# Mutating a nanobody against a DUF1330 protein

The target is a DUF1330 domain-containing protein from Gammaproteobacteria.

Target sequence: MTVFYVVNYDVADAELYAQYNPGLNHVTANTVAKHGGKILVATNESQTLSGRCLQMKVIIQFPSREAALAWDNDIEYRDAKLIRMAATTNIDCYIVDKLVVPS

Starting nanobody, numbered sequentially along the chain: QVQLQESGGGLVQPGGSLRLSCAASGFTVSDYWMYWVRQAPEKGLEWVSTIEAGRGDTYYKDSVKGRFTVSRDNAKNTLYLQMNSLKPEDAAQYYCARKAYEGKKDNYRGQGTQVTVSS

Predicted complex (target, then binder):
């Protein structure tokens, strides 16, 4: 049931990205919380061990896939998402299930 | 070489209309997400409108919705922004831009065209 929404990217227009800026853009945080989500990672300070080196890494926990998709399509989040997508490139975005270990 | 050249700006009275053009070369406009941004003096860039690649779905900042229309003419490889019911707060330098393609790190943005709204 618990899922992780993962989005990683490079910033391709820093001036436009500043309008989005997730550190100061409470719309993203507020809409994530509205859908029961919790931002676990949002950083441009990471160590690449292999593979492509993307600038930003974001991981958001949601209680279900349905909650994650409802957030991703939330009209209150839409403009922020459009600004981020316009200002970024090399975007990896996916939802994965939390590992459930049988006992 | 990718180039974007805006035109059509000028002085207009409140309530007036302008149509901005963005002539593109070096790529096909319908293959890319294209967008308009604007910047008023001493302010940061502000997103105005987006048109998606392919089908051409359009999106607008709330304050311009219903007044502005983004479109493209594929035969002329040109992006347009029709601006109606202009207000003083719409005065800005307007830029068209192309979202960076996968494997590239920079968006392309033109030099801009000035829109001035005054009585």
């Amino acid at each position: 049931m618990t899922v992780f929404y993962v989005v990683n990217y490079d910033v391709a227009d820093a001036e436009l990205y500043a309008q989005y800026n997730p550190g100061l853009n409470h719309v993203t945080a507020n809409t994530v919380a509205k859908h029961g989500g919790k931002i676990l990672v949002a950083t441009n300070e990471s160590q690449t061990l292999s593979g492509r080196c993307l600038q930003m890494k974001v991981i958001i926990q949601f209680p279900s896939r349905e909650a994650a998709l409802a957030w991703d399509n939330d009209i209150e989040y839409r403009d922020a998402k459009l600004i981020r997508m316009a200002a970024t490139t090399n975007i990896d975005c996916y939802i994965v299930d939390k590992l459930v270990v049988p006992s | 070489q990718v180039q974007l050249q805006e035109s059509g700006g000028g002085l207009v009275q409140p309530g007036g209309s302008l149509r901005l053009s963005c002539a593109a070369s070096g790529f096909t406009v319908s293959d890319y997400w294209m967008y308009w941004v604007r910047q008023a003096p001493e302010k940061g860039l502000e997103w105005v409108s987006t048109i998606e690649a392919g089908r051409g779905d359009t999106y607008y900042k709330d304050s311009v919705k219903g007044r502005f229309t983004v479109s493209r003419d594929n035969a002329k490889n040109t992006l347009y922004l029709q601006m109606n019911s202009l207000k003083p707060e719409d005065a800005a330098q307007y830029y068209c831009a192309r979202k960076a393609y996968e494997g590239k790190k920079d968006n392309y943005r033109g030099q801009g065209t000035q829109v001035t709204v005054s009585s």

All structures and binding outcomes described here are computed predictions, not measurements.

## N107L

The first candidate carries N107L in CDR3 and is predicted to be severely damaging. In the parent sequence, meaning the best design so far, Asn107 rests against target Ala12 and Asp13. It also makes a backbone-to-backbone hydrogen bond with Ala12 and bonds to the backbone of target Ala86. With leucine, the nanobody cannot be placed reliably, which suggests that this site needs a polar side chain.

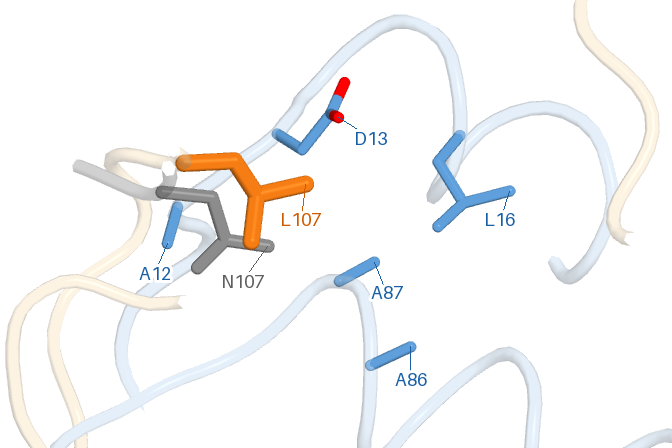
N107L overlaid on the parent's pose, with the old side chain gray, the new one orange, and target residues including Ala12, Asp13 and Ala86 blue. In every panel, a dashed line is a polar contact in that particular model; the description keeps to bonds found in a majority of the models.

## N107F

N107F also brings a large predicted loss. No dependable binding pose emerges, perhaps because phenylalanine, like leucine, has no polar group to replace the asparagine amide beside target Asp13 and Ala86. The parent sequence stands.

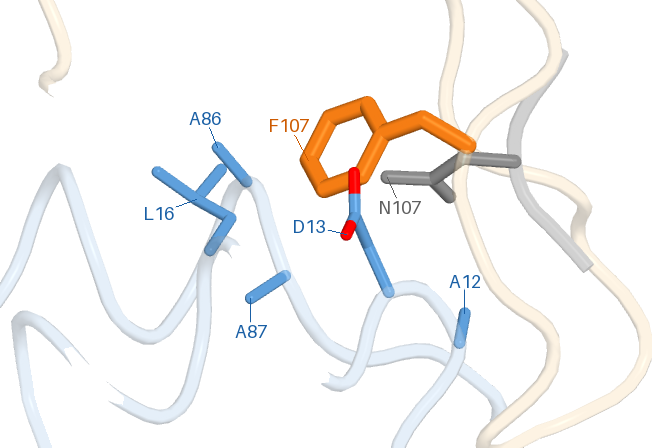
N107F overlaid on the parent's pose near target Ala12, Asp13 and Ala86.

## Y35W

In CDR1, Y35W is expected to hurt and is set aside. The nanobody's Tyr35 lies against target Leu16 and Ala86, both in helices. Tryptophan leaves the complex uncertain, possibly because its wider ring system cannot reproduce tyrosine's shape and polar tip.

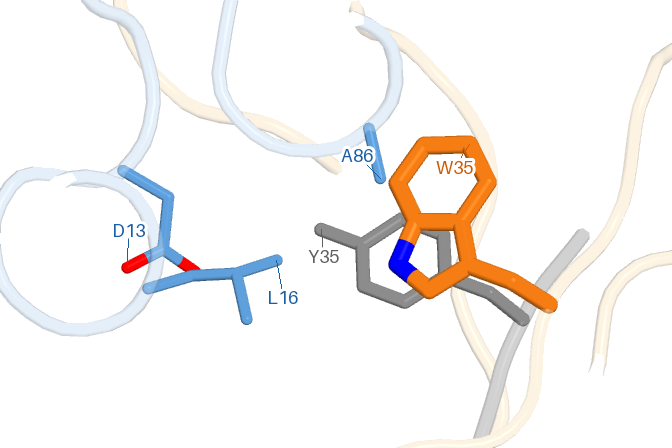
Y35W with target Asp13, Leu16 and Ala86.

## G103Y

The CDR3 mutation G103Y is predicted to be tolerated. Gly103 makes a backbone hydrogen bond to target Asn90, whereas tyrosine only grazes that residue. The nanobody also loses Trp33's contact with target Leu82 and the contacts of Ala100 and Tyr101 with target Thr89. These losses leave the neutral outcome unexplained, and without a gain, glycine stays.

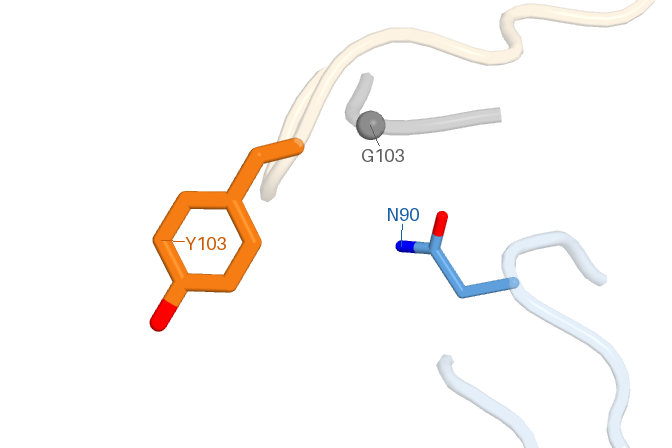
G103Y beside target Asn90.

## N107R

N107R is predicted to be advantageous. Arginine gives up asparagine's hydrogen bonds to target Ala12 and Ala86, but stays against target Asp13 and forms a salt bridge with it. Since leucine and phenylalanine fare badly here, the benefit probably comes from positive charge rather than bulk.

Other CDR3 contacts shift too. Tyr101 gains a backbone hydrogen bond with target Asn90, and Glu102 trades its salt bridge with target Arg52 for a backbone bond to target Thr89. Ala100 and Lys104 lose their hold on Thr89. This candidate becomes the parent sequence.

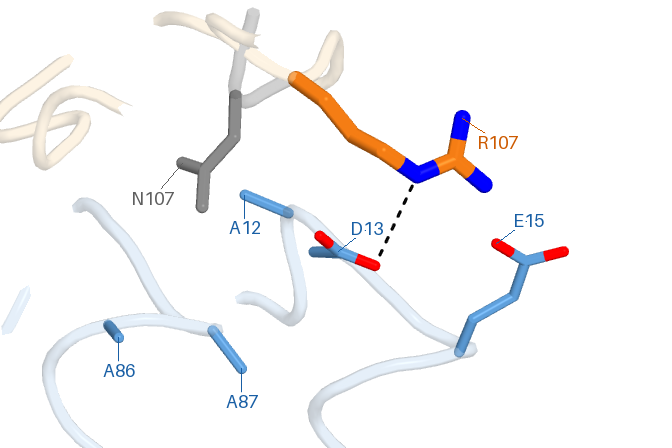
N107R among target Ala12, Asp13, Glu15 and Ala86.

## S30R

S30R in CDR1 is expected to make little difference and is not kept. Neither serine nor arginine makes lasting contact with the target, so the added charge appears to have no partner. The nanobody's Arg107 loses its packing against target Asp13 at no evident cost.

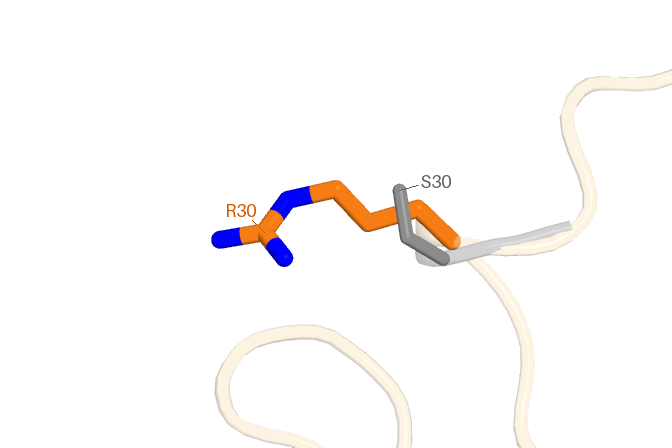
S30R, with no target residue near enough to draw.

## Y35F

A large predicted loss follows from Y35F. In the parent sequence, Tyr35 sits against target Ala86, but removing its hydroxyl leaves no trustworthy pose. Together with Y35W, this suggests that an aromatic ring alone is insufficient, although the contacts reveal no specific role for the hydroxyl. Tyrosine is retained.

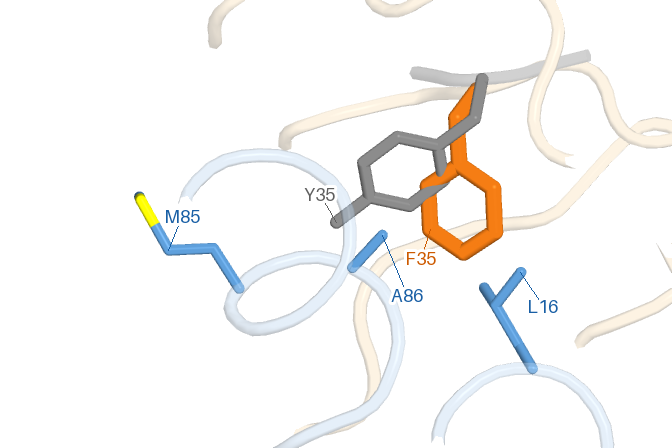
Y35F with target Leu16, Met85 and Ala86.

## K99F

K99F in CDR3 is expected to hurt badly and is discarded. Lys99 lies along target Met85 and hydrogen-bonds to the backbones of target Met85 and Thr88, where a helix gives way to a loop. Backbone carbonyls at a helix end generally suit a positively charged donor. Phenylalanine offers neither charge nor donor, which may be why its complex is unresolved.

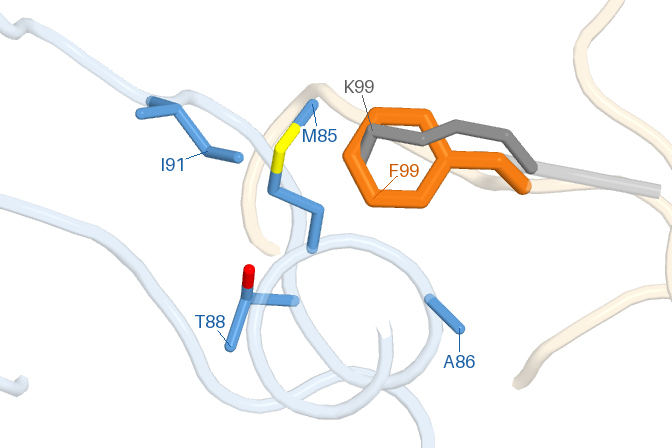
K99F overlaid on the parent's pose near target Met85, Ala86, Thr88 and Ile91.

## K99A

K99A is likewise predicted to be highly damaging. Alanine cannot reach the backbone of target Met85 and Thr88, and no reliable arrangement is found. With both a small and a large replacement faring poorly, the missing amino group is a likelier cause than crowding. Lys99 stays in the parent sequence.

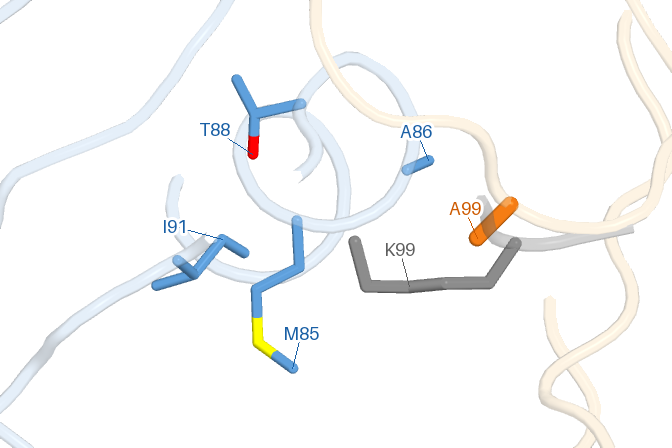
K99A overlaid on the parent's pose near target Met85 and Thr88.

## K104V

The candidate with K104V in CDR3 shows neither a predicted gain nor a loss. Lys104 only brushes target Ala12 and Thr89, while valine makes a backbone hydrogen bond to Thr89. The nanobody's Glu102 regains its salt bridge with target Arg52. In exchange, the backbone bonds from Tyr101 to target Asn90 and from Glu102 to target Thr89 disappear, as does Lys99's packing against target Met85. The changes seem to cancel, and the mutation is left behind.

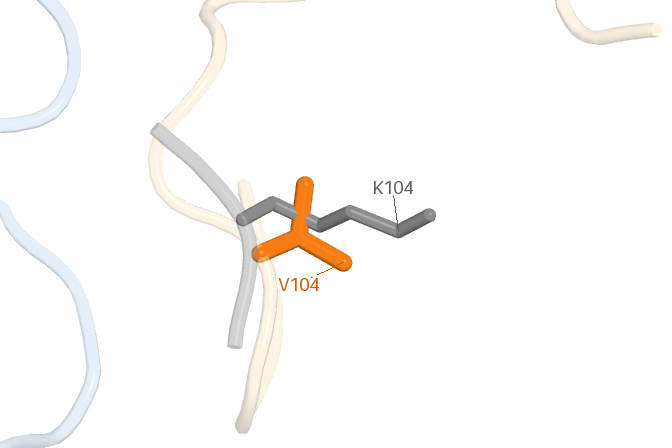
K104V, with no target residue within drawing distance.

## D106R

D106R in CDR3 is expected to help. Aspartate and arginine both make only glancing contact with target Ala12, so the effect looks indirect. Nearby, the nanobody's Lys104 gains a salt bridge with target Asp10 and a hydrogen bond to the backbone of target Cys53. Reversing the charge may also make the loop a better match for the target's acidic Asp10, Asp13 and Glu15. The parent sequence now carries N107R and D106R.

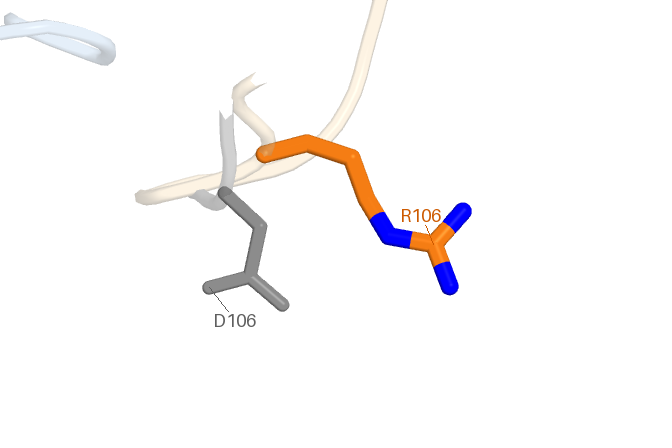
D106R, with no target residue close enough to show.

## K99H

K99H produces a steep predicted loss and is dropped. Lysine's bonds to target Met85 and Thr88 give way to an uncertain pose. Histidine can donate hydrogen bonds, but it is shorter and mostly uncharged. Alongside K99F and K99A, this implies a need for lysine's reach, its charge or both.

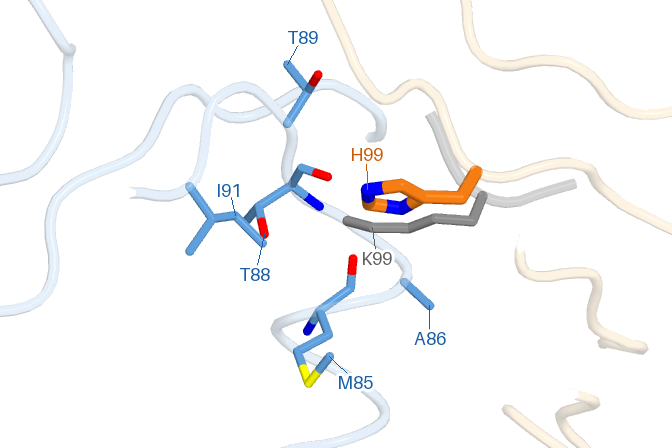
K99H with target Met85, Thr88, Thr89 and Ile91.

## G103Y with N107R and D106R

On the current parent sequence, G103Y is predicted to be severely damaging, so glycine remains. Gly103 bonds through its backbone to target Asn90, while the tyrosine candidate has no convincing placement. The same mutation is tolerated in the starting nanobody, so the two arginines may leave CDR3 less able to accommodate a ring. A mutation's predicted effect can depend on the sequence around it.

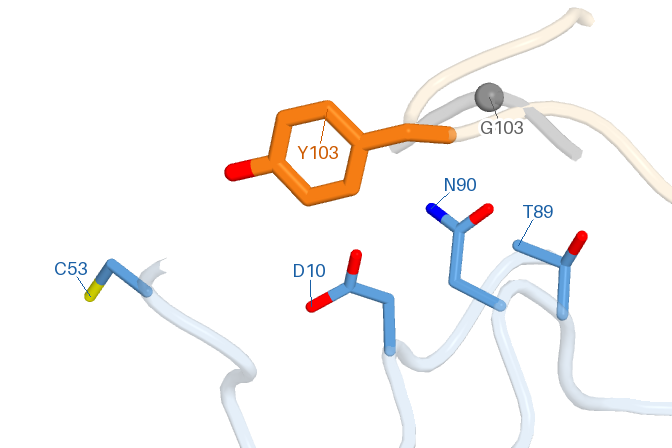
G103Y with target Asp10, Cys53, Thr89 and Asn90.

## E102M

E102M in CDR3 is a predicted loss. Glu102 makes a backbone hydrogen bond to target Thr89, whereas methionine merely skims target Thr89 and Asn90. The nanobody's Tyr101 loses its backbone bond with Asn90, and Lys104 loses its packing and salt bridge with target Asp10. New contacts from Lys105 to target Asp10 and from Arg107 to target Ala12 apparently do not compensate. The parent sequence is unchanged.

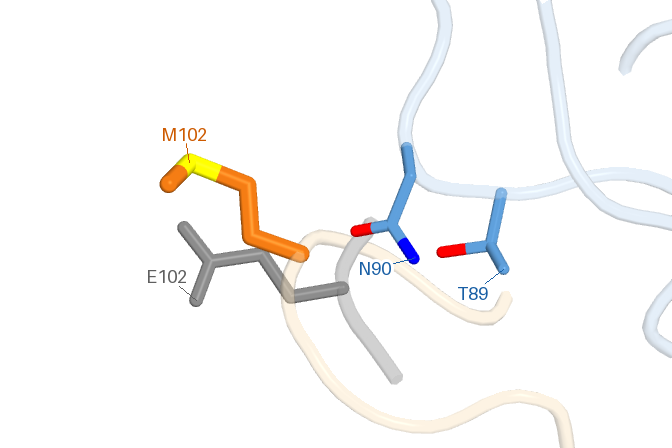
E102M beside target Thr89 and Asn90.

## G103D

G103D is expected to hurt and is not adopted. Glycine's backbone bond to target Asn90 is replaced by faint contact with target Thr89 and Asn90. The nanobody's Lys105 gains contact with target Gln55, but Tyr101's bond to Asn90 and Lys104's salt bridge with target Asp10 are lost. In this parent sequence, the loop may depend on glycine's small size or flexibility.

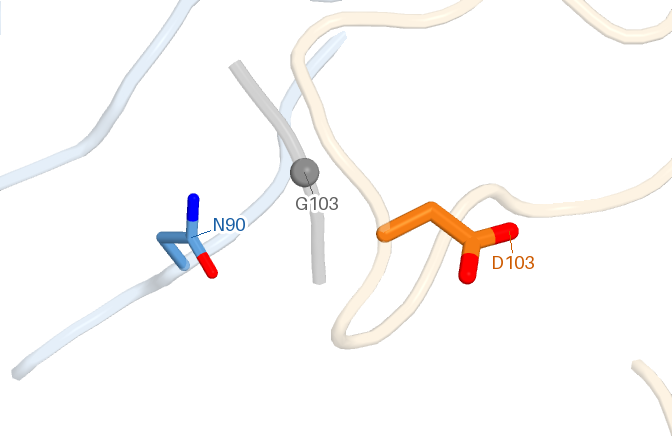
G103D beside target Asn90.

## Y101D

Y101D in CDR3 yields a predicted gain and is carried forward. Aspartate keeps the backbone hydrogen bond to target Thr89 but not the one to target Asn90. The nanobody's Ala100 now rests against Thr89, and Lys105 against target Asp10. Meanwhile, Lys99 loses its packing against target Met85, and Lys104 its packing and salt bridge with Asp10. This exchange does not clearly explain the gain, but it suggests that both the tyrosine ring and that salt bridge are dispensable.

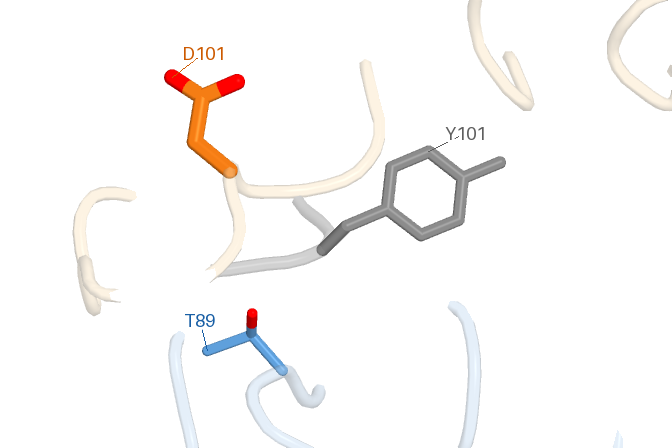
Y101D beside target Thr89.

## Y101D, D106R and N107R together

The best design combines these three CDR3 mutations. It shows a large predicted gain over the start, and its interface is modelled with confidence.

Final sequence: QVQLQESGGGLVQPGGSLRLSCAASGFTVSDYWMYWVRQAPEKGLEWVSTIEAGRGDTYYKDSVKGRFTVSRDNAKNTLYLQMNSLKPEDAAQYYCARKADEGKKRRYRGQGTQVTVSS

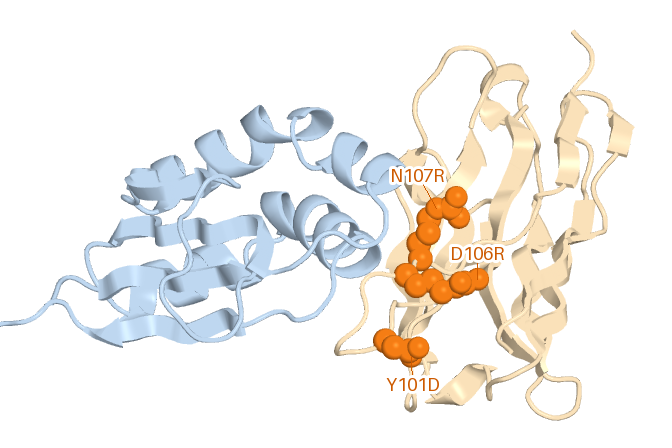
The whole final complex, with the target pale blue, the nanobody pale orange, and the Y101D, D106R and N107R side chains as orange spheres.

## What this target wants from a binder

The predictions favor hydrophobic and aromatic side chains against the target's helices. Framework Val37 and Leu45 cover target Leu16, Trp47 meets target Asp79, Leu82 and Ile83, and Tyr59 meets target Arg78 and Leu82. In CDR1, Trp33 and Tyr35 contact target Met85 and Ala86, respectively. Of these binder positions only 35 is varied, and it prefers tyrosine.

Along the target's loops, the predictions favor hydrogen bonds. Binder Lys99 reaches the backbone of target Met85 and Thr88, while Asp101 and Gly103 make backbone bonds to target Thr89 and Asn90. Near the target's acidic residues, positive charge is preferred: binder Arg107 lies against target Asp13, Arg109 forms salt bridges with target Asp13 and Glu15, and Arg106 seems to help indirectly.

The changes to avoid for predicted binding are replacing the nanobody's Lys99, swapping Tyr35 for another aromatic, putting hydrophobic residues at 107 or methionine at 102, and adding a side chain at 103 once Arg106 and Arg107 are present.